Designing a minibinder against ribosomal RNA small subunit methyltransferase D

The chemical problem at this site is one of mixed character: two prolines and a tyrosine lie near exposed backbone carbonyls, two glutamates and an arginine. A binder has to cover nonpolar rings while accommodating the polar groups around them. The target is ribosomal RNA small subunit methyltransferase D from Gammaproteobacteria, and the binder is an 84-residue minibinder that meets it with two helices. All structures and outcomes described here are model predictions, not experimental results.

Target sequence: MAKASGNRLRIIGGQWRSRMLPFPDVEGLRPTTDRVRETVFNWLQPYLPGARVLDVFAGSGALGFEALSREAEQVTFFEKHPTAAKQLQDNAKTLQANNARIQQGDALSLLAMETAPFHIIFLDPPFKKDLLPNCIELIEQHSLTQTGSWVYIESEQELTQLAIPHHWRLHREKKAGQVKLRLFEVMDR

Starting binder: MSLASRRRRARRRRQFFARVRALLLRIRDAIRRARSSSGSNSEKELERIPRLIRLLVRTIRDELQAEDDDDDDDDDDDDDDDDQ

Every replacement is in the binder, and target residues are marked as such. Each variant is built on and compared with the template, the best design up to that point.

Variant 1. R19M/A22T/R26W/R33K alters helix 1. R19 hydrogen-bonds to the backbone of target Q45 and lies against target P46 and P49, while A22 grazes target P46 and Y47. R26 bonds to the backbone of target Y47 and P49 and rests on target A51 and H119, and R33 sits near the like charge of target R52. For binding to the target, the set is predicted to be detrimental. M19 keeps the proline contacts, T22 meets target Y47, W26 covers target G50 and H119, and K33 bonds to target Q146. However, all three backbone hydrogen bonds disappear, as does the bond from binder Q15 to target Q45, and the new contacts probably cannot compensate.

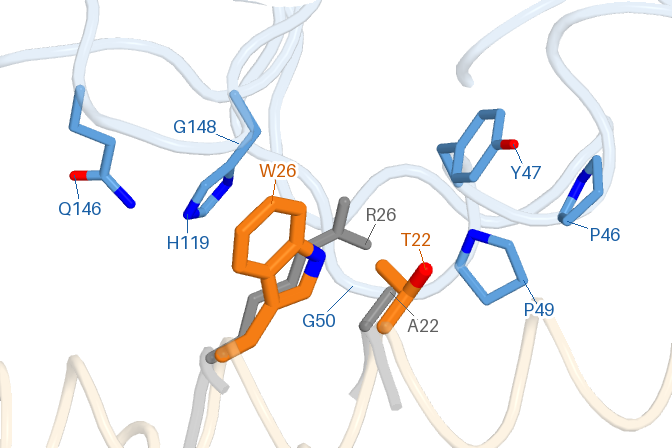
R26W and A22T near target Y47, G50 and H119, with old side chains gray, new ones orange and target residues blue. Here and below, any dashes link polar atoms that lie close in one sampled model; the discussion ignores those that don't recur across predictions.

Variant 2. R19E/L23F/R48E/L55I replaces R19, the two leucines that flank target P49, and R48, which forms a salt bridge with target E73. The variant gives a large predicted affinity loss. No reliable binding mode emerges, so the new contacts are unknown. Repulsion between E48 and target E73 is one plausible cause, and a poorer fit around the proline is another.

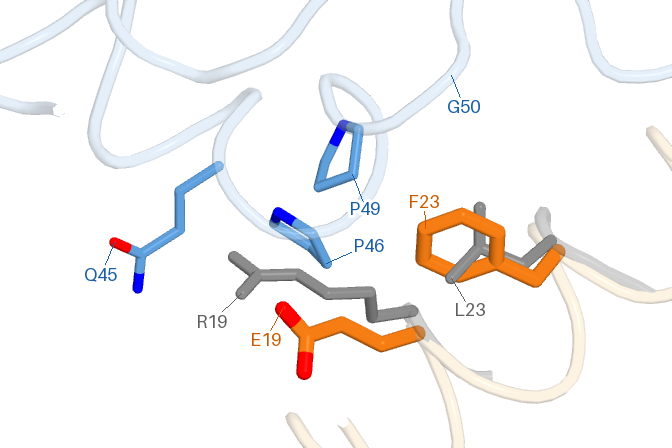
R19E and L23F, laid onto the template's pose, near target Q45, P46 and P49.

Variant 3. In A18K/L23I/D29E/R51K, the outgoing A18 touches target P46, L23 touches target P49, D29 hydrogen-bonds to target Q146, and R51 pairs with target E73. The modelled complex is likely no different in strength from the template's, so the template stays. K18 and I23 preserve the proline contacts, and the longer E29 adds a salt bridge to target R52 and a bond to target H119. K51 loses its ion pair, and both bonds to target Q45 vanish. Gains and losses may simply cancel.

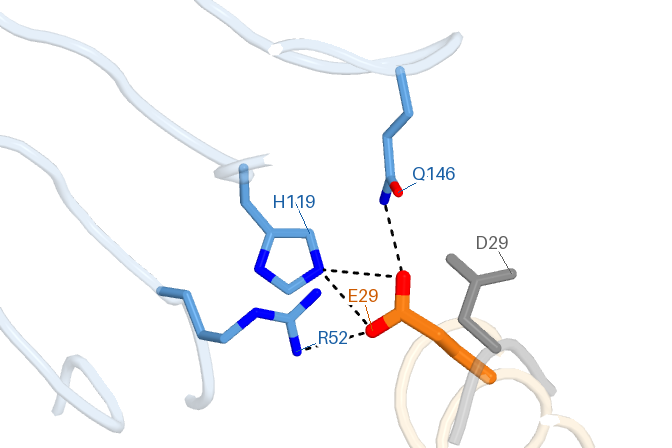
D29E beside target R52, H119 and Q146.

Variant 4. A18N/R33Q/L52I/L55A changes A18 on target P46, R33 near target R52, and the helix 2 leucines L52 and L55, which lie on target G50 and P49 respectively. Predicted association is strongly disfavored relative to the template. The binder finds no dependable placement. Shortening L55 and adding a polar amide at 18 could deprive both prolines of nonpolar cover, though the four effects cannot be separated.

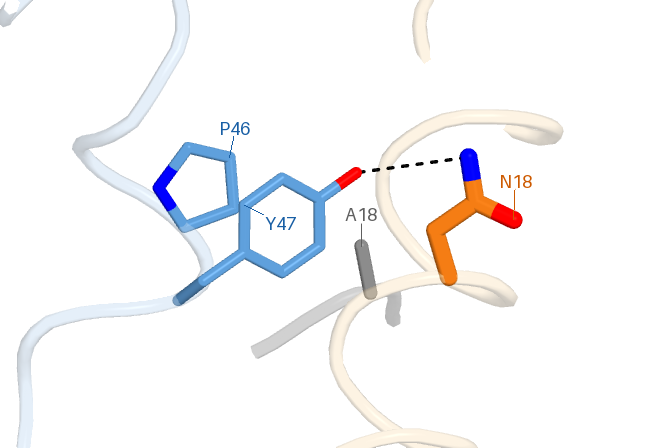
A18N beside target P46 and Y47.

Variant 5. Q15N/L23K/L55V/R58A replaces Q15, which bonds to target Q45, both leucines on target P49, and R58, the salt-bridge partner of target E71. With these applied, predicted binding is greatly reduced. Again the complex has no trustworthy geometry. A charge beside the proline, a shorter side chain at 55 and a missing ion pair are all reasonable suspects.

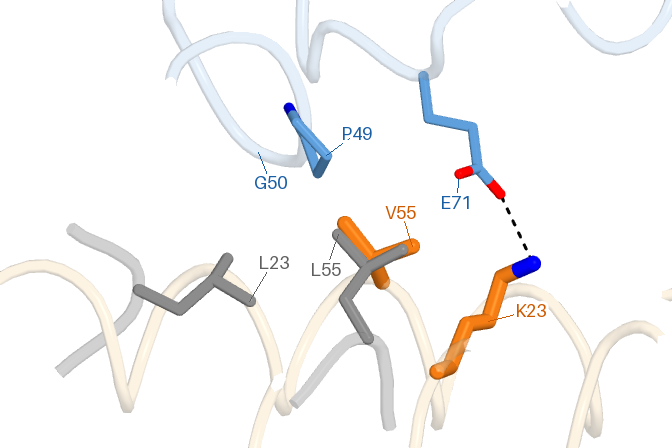
L55V and L23K near target P49, G50 and E71.

Variant 6. R11K/T59H changes one residue in each helix, neither in lasting contact with the target. With this pair, binding is predicted to go up, and the variant becomes the template. H59 lies against target P49 and hydrogen-bonds to target E71, while K11 stays out of contact and R19 loses its backbone bond to target Q45. An imidazole reaches farther than threonine and offers both a flat face and a hydrogen-bond donor. That makes H59 the likelier explanation, although it is not tested alone.

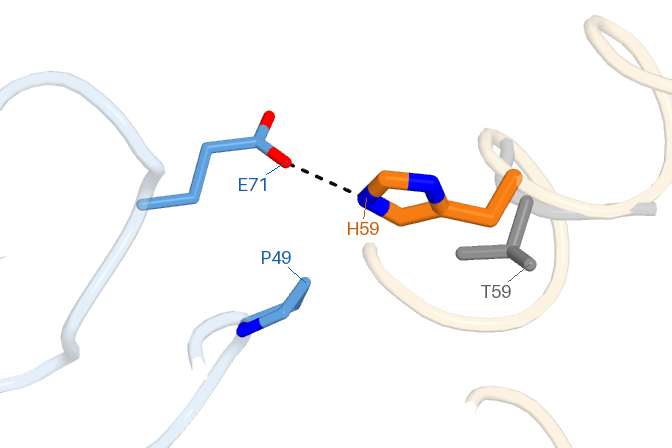
T59H beside target P49 and E71.

Variant 7. A18I/R19I/A22V/D73Y acts on A18, now against target P46 and Y47, on R19, against target P46 and P49, and on A22, which grazes target P46 and Y47. Binder D73 makes no steady contact. For binding, the combination is predicted to be beneficial, and all four replacements enter the template. I18 and I19 cover the same rings as their predecessors, V22 settles onto target Y47, and Y73 remains unengaged. Binder L55 also reaches target E71, while D29 loses its bond to target Q146. Branched hydrocarbon side chains probably bury the target's rings more fully, but no single replacement can claim the gain.

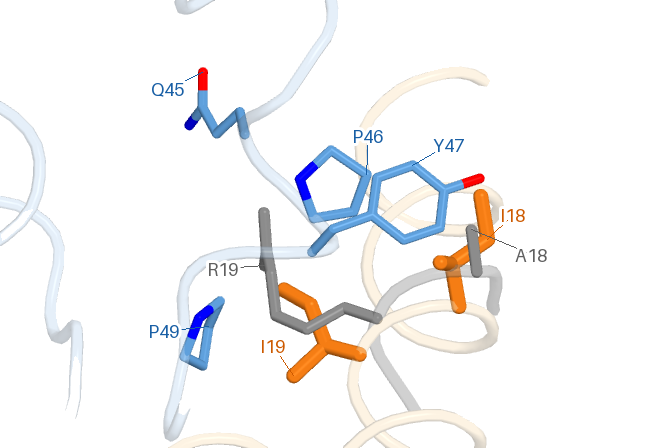
R19I and A18I near target Q45, P46, Y47 and P49.

Variant 8. L23F/R26M replaces L23 on target P49 and R26, which bonds to the backbone of target Y47 and P49 while lying along target G50, A51 and H119. The modelled complex is likely much looser than the template's. M26 retains the packing but neither hydrogen bond, and F23 only brushes the proline. The binder shifts, gaining contacts through helix 2 as I18 leaves target P46 and I19 leaves target P49. This suggests that a flexible nonpolar chain cannot stand in for arginine, though the bulk of F23 may contribute.

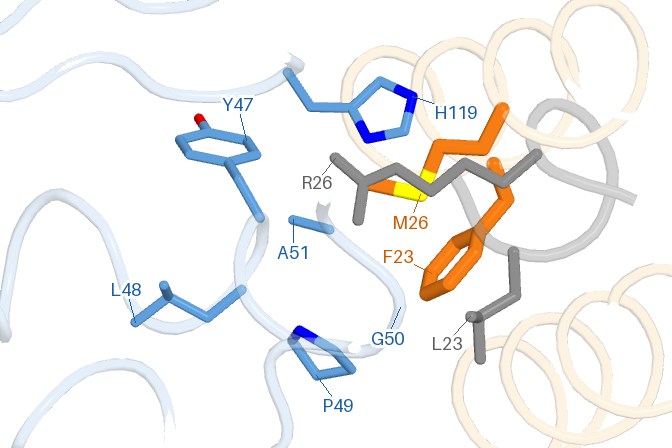
R26M and L23F near target Y47, P49, G50, A51 and H119.

Variant 9. R21Q/V22F/R26E/L52M changes R21, which skims target Y47, V22, which rests on it, the backbone-binding R26, and L52 on target G50. Association is predicted to be heavily disfavored against the template. No credible pose results. Glutamate cannot donate hydrogen bonds to carbonyl oxygens, and F22 may also crowd the tyrosine.

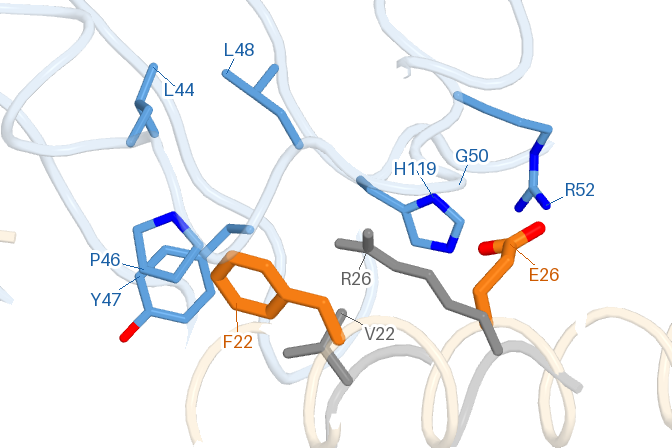
R26E and V22F, laid onto the template's pose, near target P46, Y47, G50 and H119.

Variant 10. L3P/N41A replaces a residue early in helix 1 and one in helix 2, neither of which holds a target contact. Predicted binding is maintained, and the template is unchanged. The new residues also stay clear of the target. Proline is presumably tolerated because it sits so near the start of the helix.

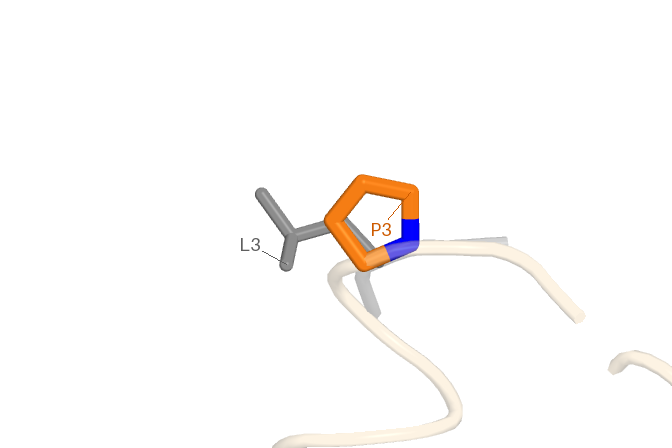
L3P, with no target residue close enough to be drawn.

Variant 11. R6A/D71A removes a positive charge from binder helix 1 and a negative one from helix 2, both without steady target partners. Binding is expected to stay flat, and the pair is not carried forward. Neither alanine engages the target, and the unchanged net charge may help explain the indifference.

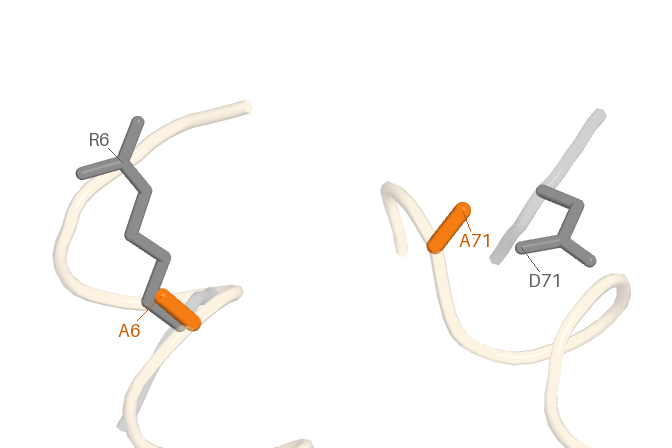
R6A and D71A, with no target residue close enough to be drawn.

Variant 12. I19F/L23A/D29Y/R48Q replaces I19 on target P46 and P49, L23 on target P49, D29 at the fringe of target Q146, and R48, paired with target E73. The predicted effect on binding is detrimental. The binder moves, with F19 still on both prolines but A23 out of contact and Y29 only grazing the target. Q48 trades the salt bridge for a hydrogen bond to target R52. Thinner cover on target P49 and the lost ion pair could each be responsible.

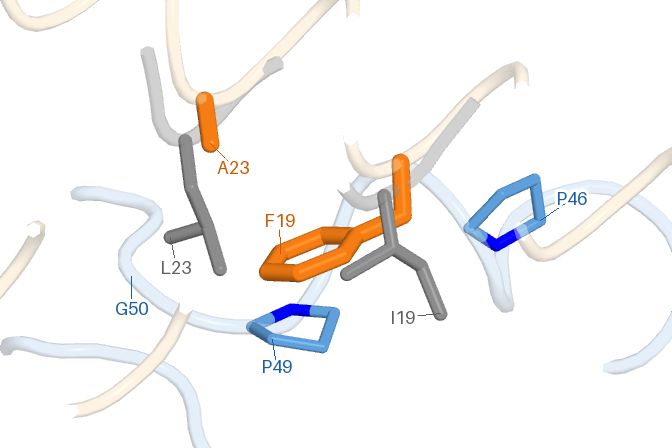
I19F and L23A near target P46, P49 and G50.

Variant 13. Q15D/I18L/R51Q/L55S changes Q15 on target P46, I18 on target P46 and Y47, R51 opposite target E73, and L55 on target P49 and E71. The result is a predicted affinity loss. D15 and L18 still touch target P46, but L18 misses the tyrosine and Q51 has no partner. S55 bonds to target E71 and leaves target P49. Since variant 3 tolerates losing the ion pair at 51, reduced ring burial seems the likelier cost.

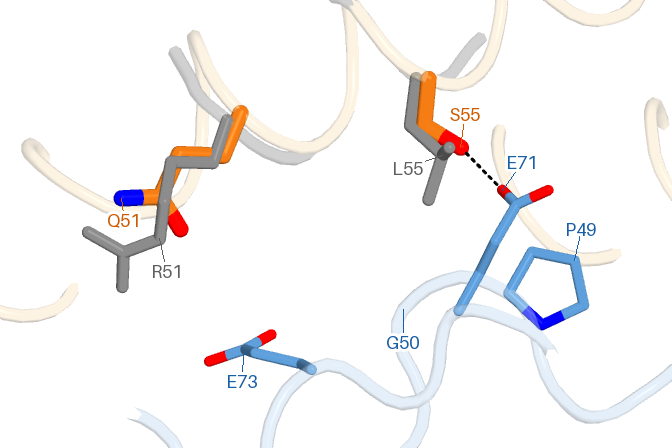
L55S and R51Q near target P49, E71 and E73.

Variant 14. R26E/L55K puts charges in place of R26, which bonds to the backbone of target Y47 and P49, and L55, which spans target P49 and E71. The complex is predicted to be far looser than the template's. It cannot be modelled with confidence. A carboxylate facing backbone carbonyls is probably unfavorable, and any attraction between K55 and target E71 appears insufficient to offset it.

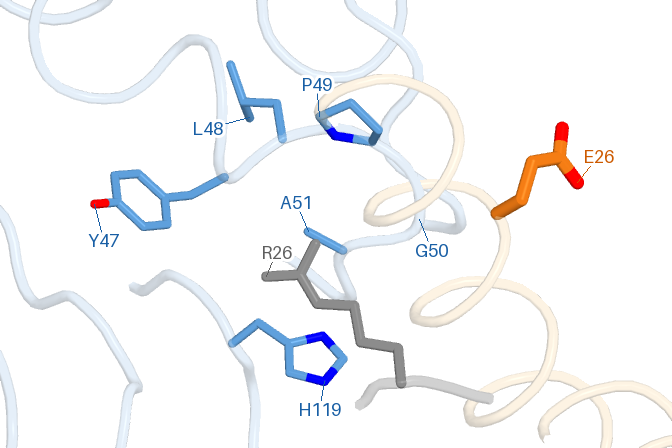
R26E, laid onto the template's pose, near target Y47, P49, A51 and H119.

Variant 15. L23Q/R33F/L52Q/L55M replaces the three leucines around target P49 and G50, along with R33 near target R52. Computed association is disfavored relative to the template. In a shifted pose, M55 covers target P49 and G50, Q23 exchanges packing for a bond to the backbone of target P49, and F33 and Q52 make no lasting contact. Relieving the like-charge pairing apparently does not pay for turning two nonpolar contacts into amides.

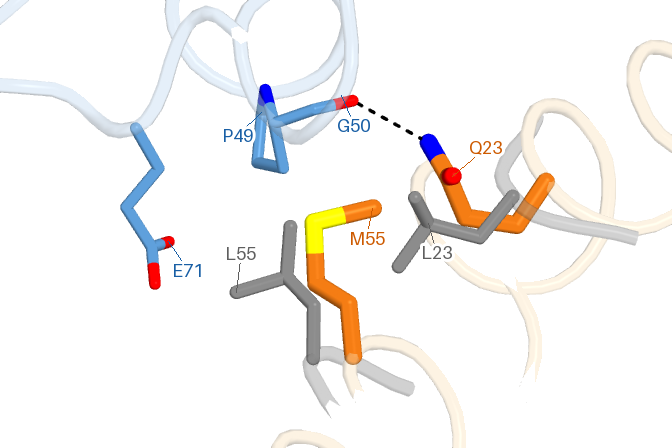
L55M and L23Q near target P49, G50 and E71.

Variant 16. R26A/R33H replaces R26, with its two backbone bonds and its packing from target G50 to H119, and R33, which only lies near target R52. Binding is presumably much reduced in the prediction. Neither new residue holds a contact, the binder is displaced, and V22 comes off target Y47. Because R33 has no evident favorable contact to lose, this points to R26 as an anchor, although the two changes are not separated.

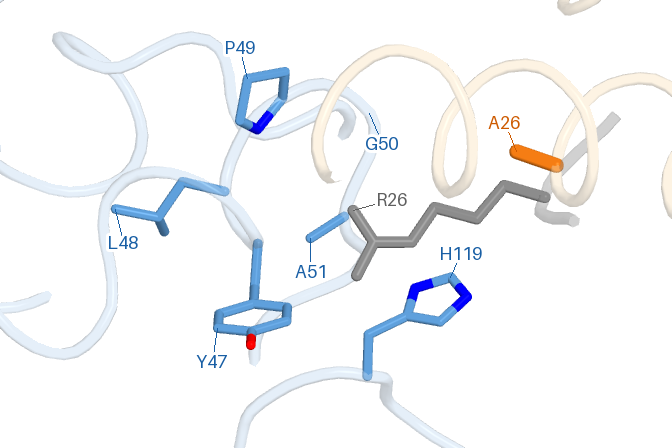
R26A near target Y47, P49, G50, A51 and H119.

Variant 17. R51H/L55R changes R51, paired with target E73, and L55, lying on target P49 and E71. With these replacements, binding is predicted to go down. R55 forms salt bridges with target E71 and E73 and bonds to the backbone of target E71, but it abandons target P49. H51 scarcely reaches target E73, and Q15 leaves target P46. Exposed ion pairs pay for desolvation and may be worth less here than a covered proline.

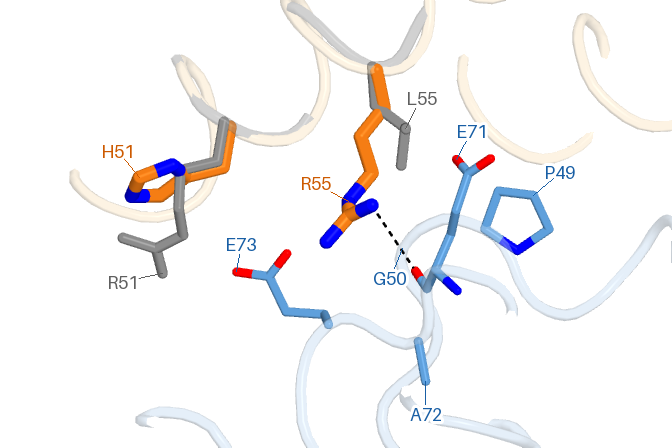
L55R and R51H near target P49, E71 and E73.

The best design is variant 7, which carries R11K/A18I/R19I/A22V/T59H/D73Y. Its interface is modelled confidently, and it is predicted to bind far better than the starting design.

Final binder: MSLASRRRRAKRRRQFFIIVRVLLLRIRDAIRRARSSSGSNSEKELERIPRLIRLLVRHIRDELQAEDDDDDYDDDDDDDDDDQ

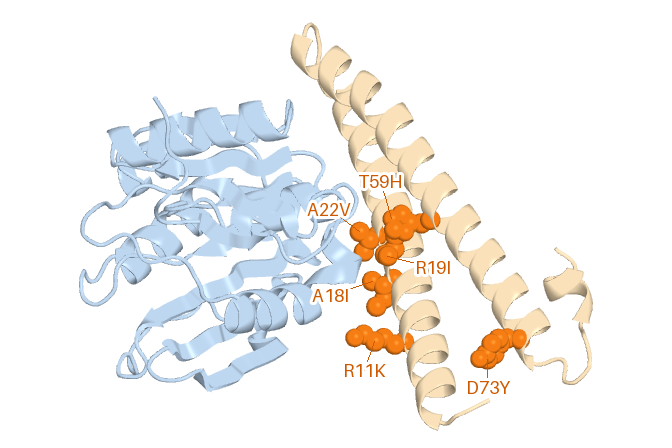
The final complex, with the target pale blue, the binder pale orange and the side chains that differ from the start as orange spheres.

The predictions favor a binder that covers target P46, Y47 and P49 with aliphatic side chains and bonds to the adjacent backbone. On helix 1, that means I18, I19 and V22 over the rings, leucine or perhaps isoleucine at 23, and arginine at 26 to donate hydrogen bonds to the backbone of target Y47 and P49. On helix 2, it means L52 and L55 over target G50 and P49, with R58 and H59 facing target E71, and R48 and the seemingly less critical R51 facing target E73.

Every variant that replaces R26 or L55 is predicted to bind worse, although each also carries other changes. The predictions therefore argue against removing the donors at 26, shrinking or polarizing the leucines around target P49 and G50, and giving up ring burial for extra salt bridges. The paired replacements away from the interface, at binder positions 3 and 41 or 6 and 71, offer no predicted gain.